# Substitutions in a nanobody against a bacterial kinase

The target is a bacterial kinase, or possibly one domain of it: MLYRFAHKTGSYGVSVIEEDDNQVLVQIEQVIKHPKQGDLHHPNETKNVFFHERKALSQFEKRYTSKSKLRTFNVEELDYIQSLQIAITNLENKLKEENTEHANCSLANLAQLKKDYSIQYKQNFE

The starting nanobody, numbered sequentially along its chain: EVQLVESGGGVVQPGGSLRLSCVASRIISPNAVMAWYRQTPGNQRDWLATIVTPTLFLYADSVKGRFTVSRDNAKNTVYLQMNSLRPEDTALYYCRDYFHDYWGQGTLVTVSS

Co-folded model of the target and the binder:
Amino acid sequence: MLYRFAHKTGSYGVSVIEEDDNQVLVQIEQVIKHPKQGDLHHPNETKNVFFHERKALSQFEKRYTSKSKLRTFNVEELDYIQSLQIAITNLENKLKEENTEHANCSLANLAQLKKDYSIQYKQNFE
Amino acid sequence: EVQLVESGGGVVQPGGSLRLSCVASRIISPNAVMAWYRQTPGNQRDWLATIVTPTLFLYADSVKGRFTVSRDNAKNTVYLQMNSLRPEDTALYYCRDYFHDYWGQGTLVTVSS
């Protein structure tokens, strides 16, 4: 069974690996929303900030969280790679419609991340 | 506001074929991620296929090799070609626009003798 798990500006489908009274250890199985690019403390800004590349959490990466932050959702029959391809493409399409300076910087970051994902997962993200 | 309208459903014998269409009421991005789902009564919607990019198409294992998704941007339409239909393919079929998170009303496919 997978749960929805938000981490910074990204959203993920996760499985529960371990749990105790107050914590659960979750494992990343799907990407639902790819993280936004740039500085989280200065959203939508490009000047006078370091414009961070922000990777999606990796396949099978583990994180601690509280039970209360996990929500059920309809699990789609998608593996991690398929979900990442959909999530990054959907973010790119939204950014192309915005056509702001922040969106263009974000698209440049995503172009580099697609190269990084292609190496990491040995599959063409383009 | 975009509305999606599915069509092409009907009654067909096992082993038959149907082509479903999904027409958007307004022009959507030619690169929009578009998908097909189906639903039987009392169950959640099952994912079938997604057009991610013009060259990347994804399919659920249950339909791989039998169903083909495609799009015609000039007609603002997405298609689902269904071949080798089985009784378990009987369902209400929906298309989805991931950009706006819109769903259609569905078109009914019945596969029976």

All structures here are computed, and every effect on binding is judged from those models and their scores rather than measured.

## Trial 1: V52Y and T53V

Together, V52Y and T53V in CDR2 rank far worse than the starting design. V52 lies against the target's helical residues I86 and T89, while T53 only grazes T89. The variant cannot be placed reliably on the target. Tyrosine may be too large for the valine's space, but neither substitution is tested alone.

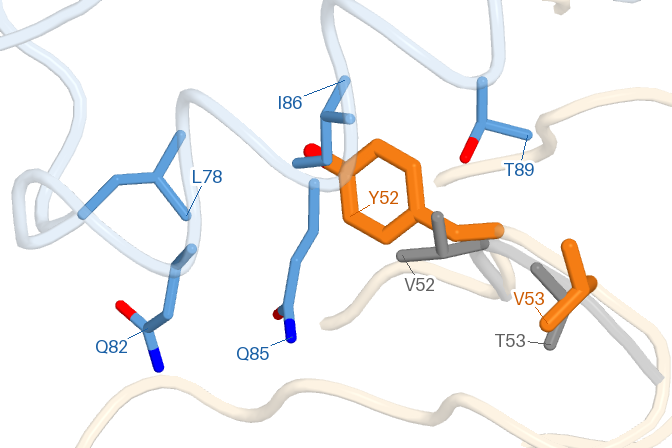
V52Y and T53V laid onto the earlier pose near target Q85, I86 and T89, with old side chains gray, new ones orange and target residues blue. Each close-up shows one of several predicted models, with close polar atoms joined by dashes; some don't hold up in repeat predictions, and the text doesn't count them.

## Trial 2: V52H, L58Q and F99K

The combination of V52H, L58Q and F99K is predicted to impair binding severely. In the starting design, V52 meets target I86 and T89, L58 in CDR2 meets Q82 and I86, and F99 in CDR3 covers N93, K94 and E97. All three turn from nonpolar to polar or charged, and no dependable pose emerges.

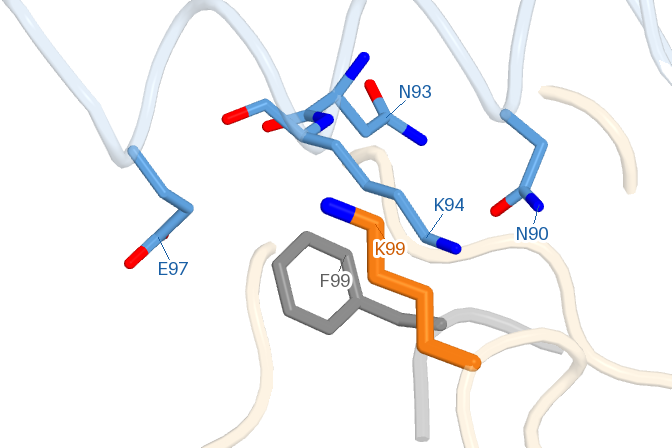
F99K laid onto the earlier pose, beside target N90, N93, K94 and E97.

## Trial 3: Y98H

Y98H, in CDR3, is inferior by the score. Histidine keeps the tyrosine's contact with target I86 and adds hydrogen bonds to E76 and N90. Nearby, however, binder Y37 loses its packing against E76, T50 leaves I86, and F99 trades N93 for N90. The new bonds apparently do not repay the disturbed packing.

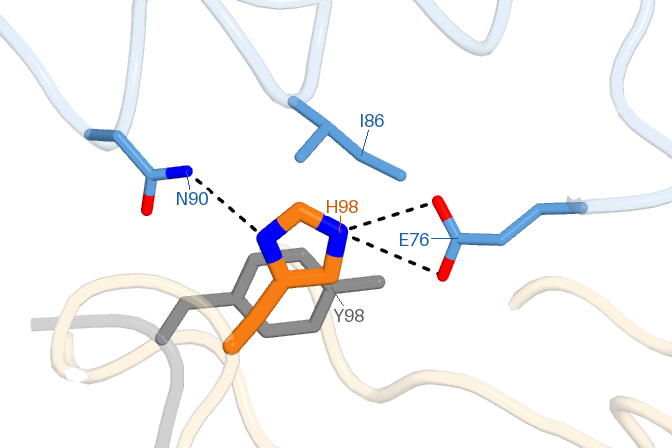
Y98H with target E76, I86 and N90.

## Trial 4: S29D, V52I and Y59E

With S29D, V52I and Y59E, predicted binding is much weaker. S29 in CDR1 and Y59 in CDR2 only skim target E97 and Q82, respectively, and the variant yields no trustworthy complex. Aspartate might repel E97, or isoleucine might crowd I86 and T89, but the effects cannot be separated.

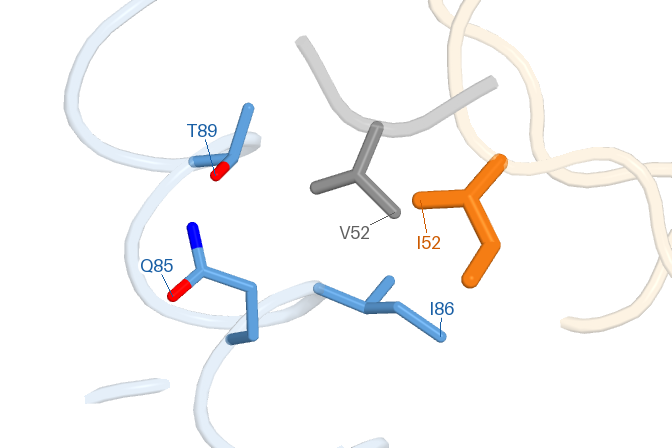
V52I with target Q85, I86 and T89.

## Trial 5: F99H

F99H ranks worse. Histidine still rests against target K94 and E97 and gains a hydrogen bond to E97, but it gives up the phenylalanine's contact with N93. A polar ring seems a poorer cover for this stretch of helix, whose long side chains offer nonpolar stems despite their charged tips.

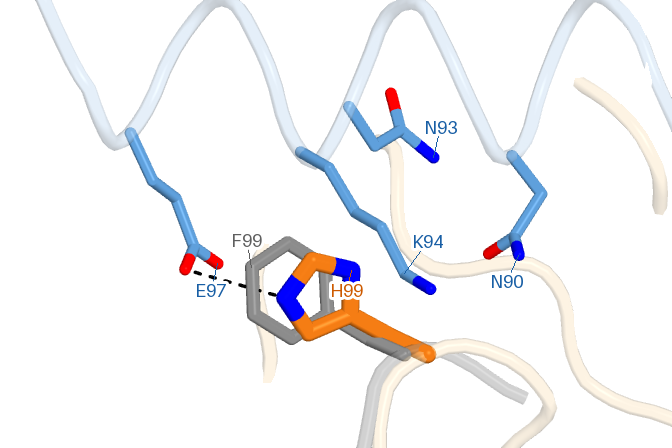
F99H with target N90, N93, K94 and E97.

## Trial 6: N31T, L58W and F99K

The variant carrying N31T, L58W and F99K is far inferior by the score. N31 in CDR1 originally makes a backbone hydrogen bond with target N93, but the new contacts are unknown because the pose is uncertain. Tryptophan adds considerable bulk near Q82 and I86, and lysine again replaces the ring at position 99.

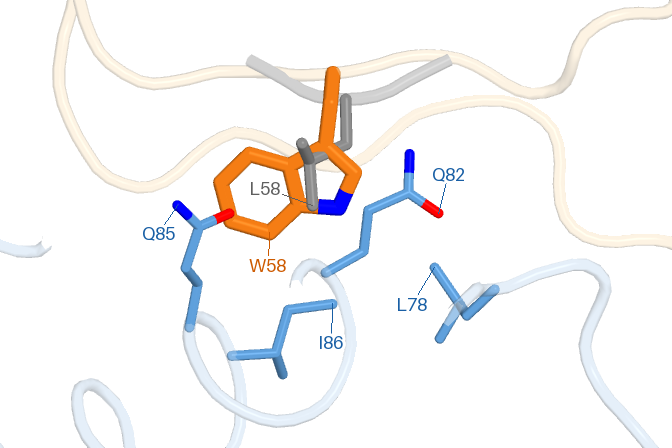
L58W laid onto the earlier pose, beside target L78, Q82, Q85 and I86.

## Trial 7: F99K

On its own, F99K is predicted to impair binding greatly. The model no longer settles on a pose, so this substitution could suffice to explain trials 2 and 6. Lysine could in principle pair with target E97, but it removes a broad nonpolar face and brings positive charge close to K94.

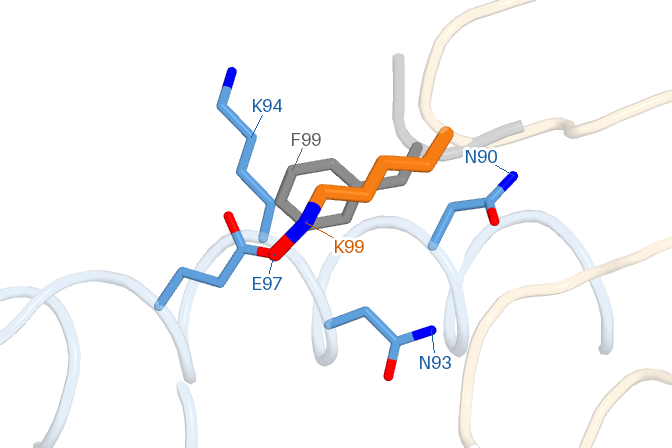
F99K with target N90, N93, K94 and E97.

## Trial 8: L58P, Y98F and F99L

Combining L58P, Y98F and F99L gives a far worse rank. All three original residues lie against the target's helical surface, and the variant has no reliable placement. Proline constrains the CDR2 backbone, phenylalanine lacks the tyrosine hydroxyl, and leucine is smaller than the ring it replaces. Any of these could contribute.

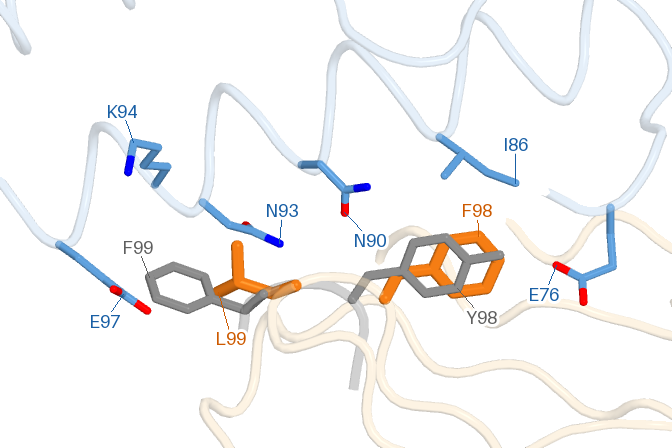
F99L and Y98F with target E76, I86, N90, N93, K94 and E97.

## Trial 9: L56N and Y98H

Predicted binding is far weaker with L56N and Y98H. L56 in CDR2 normally leans on target Q85, and Y98 on I86, but here the complex is unresolved. Since Y98H alone costs less and keeps a pose, losing the nonpolar leucine probably adds to the damage.

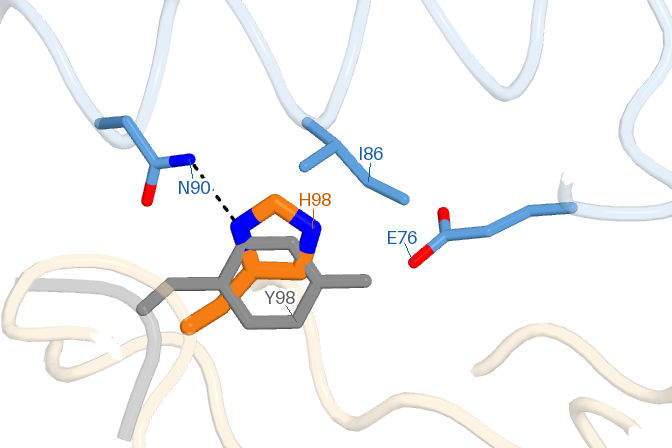
Y98H with target E76, I86 and N90.

## Trial 10: S29T

S29T is superior by the score and becomes the current lead. Threonine adds a methyl group yet, like serine, only brushes target E97. The gains appear elsewhere: binder V33 reaches N90, and framework Q44 hydrogen-bonds to the backbone of V75 in a target loop. Any benefit therefore looks indirect.

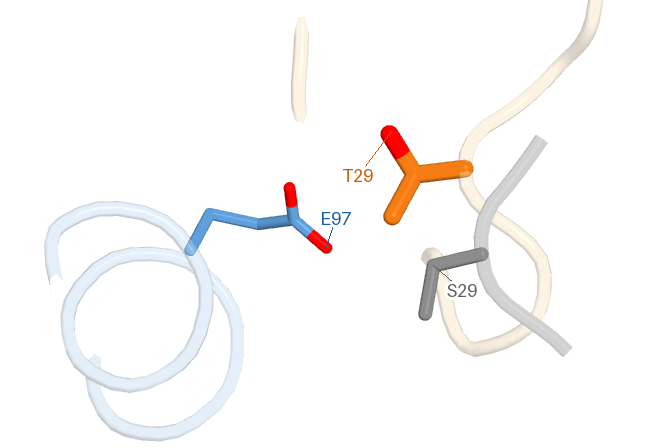
S29T with target E97.

## Trial 11: L58I and H100Y

Adding L58I and H100Y is predicted to improve binding, and both join S29T in the current lead. Isoleucine preserves the nonpolar contact with target Q82 and I86, while neither residue at CDR3 position 100 touches the target consistently. Binder V52 gains Q85, but the two contacts acquired in trial 10 disappear. These changes do not clearly explain the improvement.

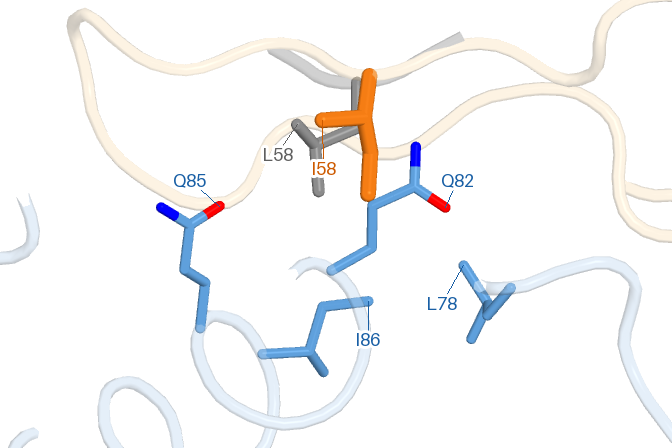
L58I with target L78, Q82, Q85 and I86.

## Trial 12: F99L

F99L ranks far worse than the current lead. Leucine stays against target N93 and K94 but loses E97. In this background the smaller side chain seems to cover too little of the helix, although that loss is modest for so large a drop.

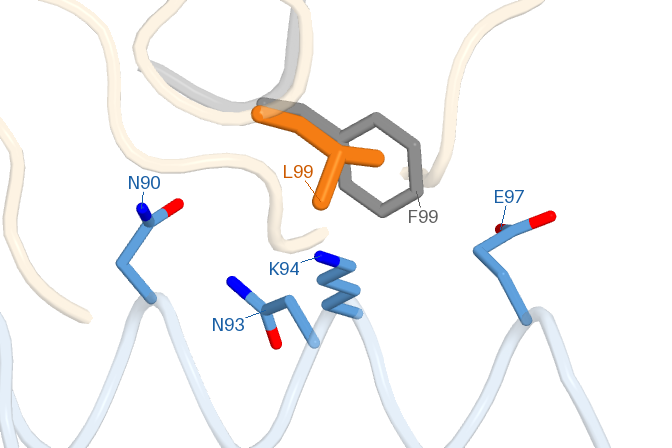
F99L with target N90, N93, K94 and E97.

## Trial 13: N31W, V33I and T50I

With N31W, V33I and T50I, predicted binding is stronger, and all three enter the current lead. In CDR1, tryptophan keeps the backbone hydrogen bond with target N93 and lies across N93 and K96. I33 spans I86, T89 and N90, where valine reaches only T89.

In CDR2, I50 has only slight contact with I86, less than threonine makes, and I58 loses that residue. Framework Q44 and W47 gain hydrogen bonds to the backbone of target V75 and E77, respectively. Broader CDR1 packing is a plausible reason for the gain, but this trial isolates no substitution.

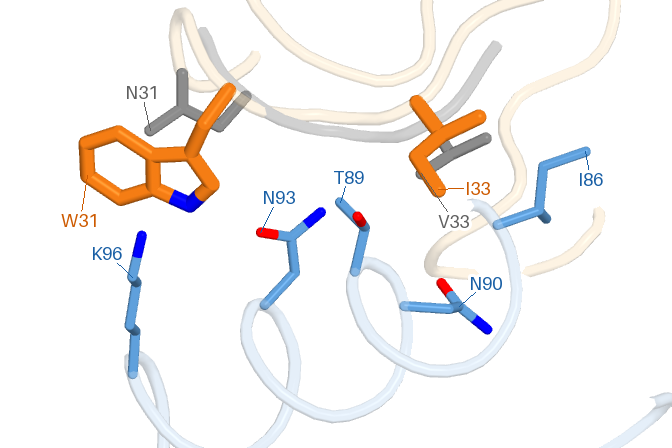
V33I and N31W with target I86, T89, N90, N93 and K96.

## Trial 14: W31Y, I33L and L56M

The set W31Y, I33L and L56M is inferior by the score. Y31 retains the tryptophan's contacts and adds a hydrogen bond to target E97, while M56 keeps Q85 and reaches F125. L33 holds T89 and N90 but loses I86. Isoleucine's branching close to the backbone may fit better here, though the other substitutions could share the cost.

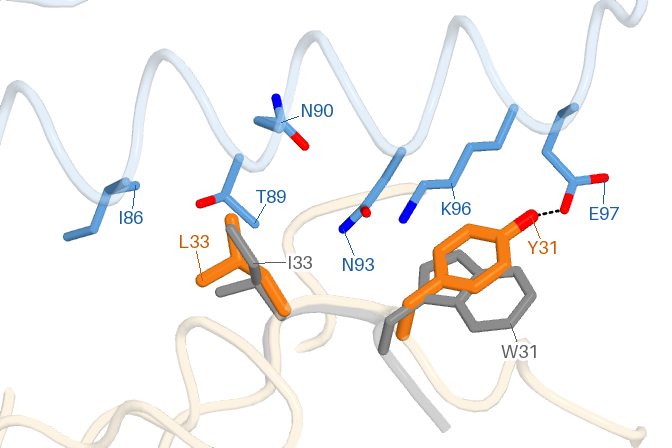
I33L and W31Y with target I86, T89, N90, N93, K96 and E97.

## Trial 15: I33A and F99Y

Pairing I33A with F99Y is predicted to impair binding sharply. Alanine gives up the packing against target I86, T89 and N90, making only a backbone hydrogen bond with N90. The pose shifts, and Y99 leaves N93, K94 and E97 for target K33 and N90, plus a backbone hydrogen bond with R4.

Binder W31 moves toward E97 and I50 meets L78, but the W31 bond to N93, its contact with K96 and the Y37 bond to E76 all go. Either the lost bulk or the added hydroxyl could drive this rearrangement.

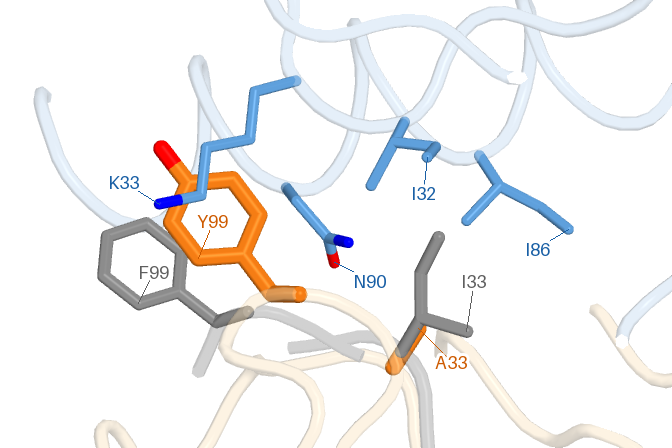
F99Y and I33A, with the old binder laid onto the new pose, near target I32, K33, I86 and N90.

## Trial 16: F99L

Made on the lead from trial 13, F99L ranks about the same and is not kept. This time leucine reaches target N93, K94 and E97, just as phenylalanine does, and binder Y100 gains a hydrogen bond to E97. The contrast with trial 12 suggests that leucine can serve when its surroundings let it cover the same patch.

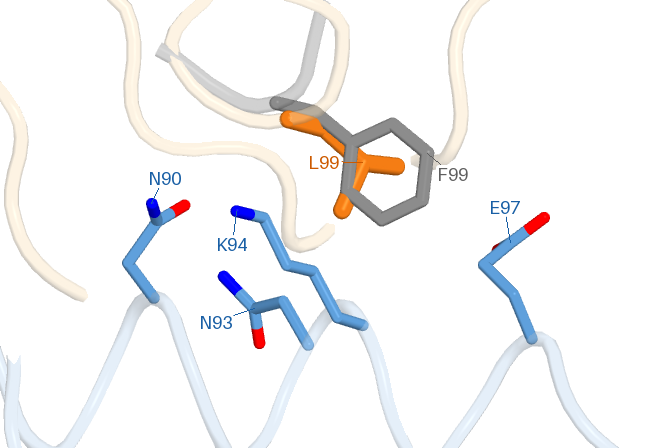
F99L with target N90, N93, K94 and E97.

## Trial 17: W31N

Reverting with W31N leaves predicted binding essentially unchanged, so the current lead keeps tryptophan. Asparagine loses the packing against target N93 and K96 but retains the backbone hydrogen bond, and binder F99 gains one with K94. The large ring thus seems dispensable, which points to V33I, T50I or both for the gain in trial 13.

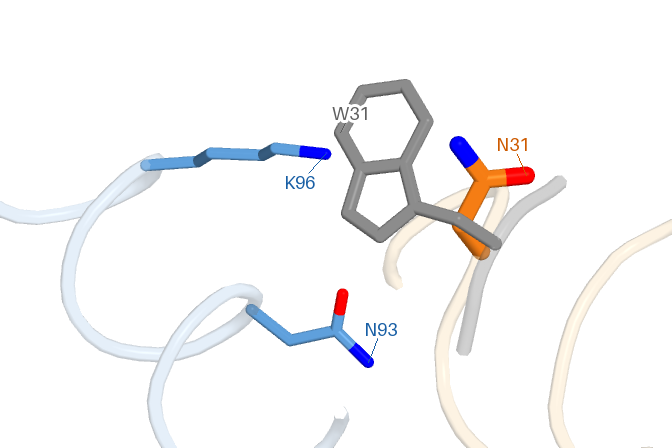
W31N with target N93 and K96.

## Trial 18: T29S

T29S is level with the current lead by the score and is not adopted. Both residues make only glancing contact with target E97. Whatever threonine contributes in trial 10 is no longer evident in this background.

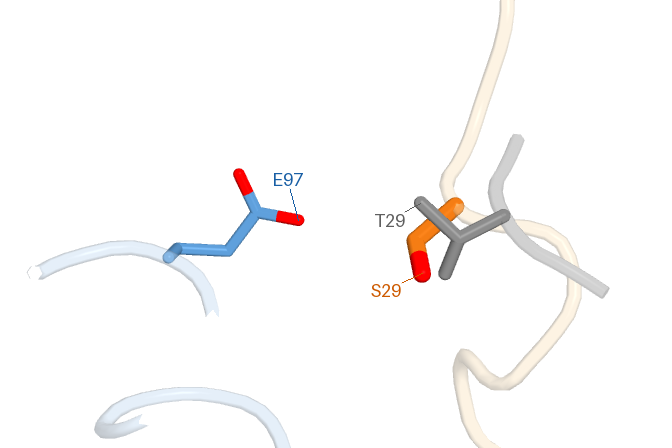
T29S with target E97.

## What this target wants from a binder

The best design overall comes from trial 13 and carries S29T, N31W, V33I, T50I, L58I and H100Y. It ranks far better than the start and has a confidently predicted interface.

Its sequence is: EVQLVESGGGVVQPGGSLRLSCVASRIITPWAIMAWYRQTPGNQRDWLAIIVTPTLFIYADSVKGRFTVSRDNAKNTVYLQMNSLRPEDTALYYCRDYFYDYWGQGTLVTVSS

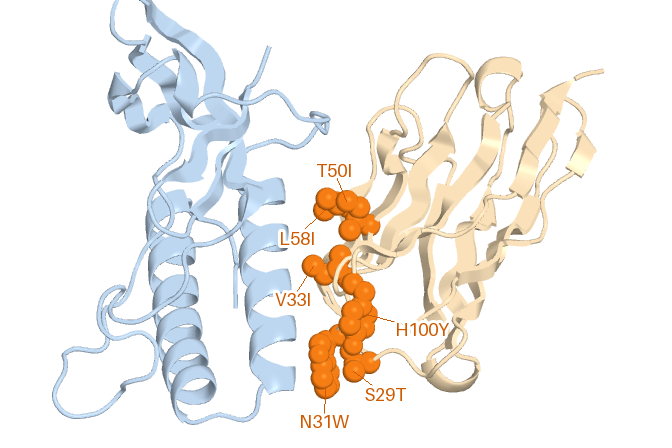
The final complex, with the target pale blue, the binder pale orange and side chains that differ from the start as orange spheres.

The predictions favor nonpolar coverage of the target's helical surface from Q82 to E97. Isoleucine at binder position 33 spans I86, T89 and N90, supported by V52 and Y98 around I86, L56 at Q85 and I58 at Q82. Phenylalanine is the most dependable choice at 99, over N93, K94 and E97, while leucine works only in some contexts. Position 31 keeps its backbone hydrogen bond to N93 with either tryptophan or asparagine, and 29 accepts serine or threonine.

At the target's loop, the modelled interactions are largely polar. Binder R96 forms a salt bridge with E76, Y37 hydrogen-bonds to the same residue, and Q44 and W47 bond to the backbone of V75 and E77, with W47 also resting against L78. No trial varies these four, so their importance is inferred from the structure alone.

The predictions argue against lysine or histidine at 99 and histidine at 98. Enlarging V52, replacing I33 and making 56 or 58 polar also look risky, though these are tested only in combinations. Overall, the models favor keeping the helical surface snugly covered over gaining a hydrogen bond at the expense of packing.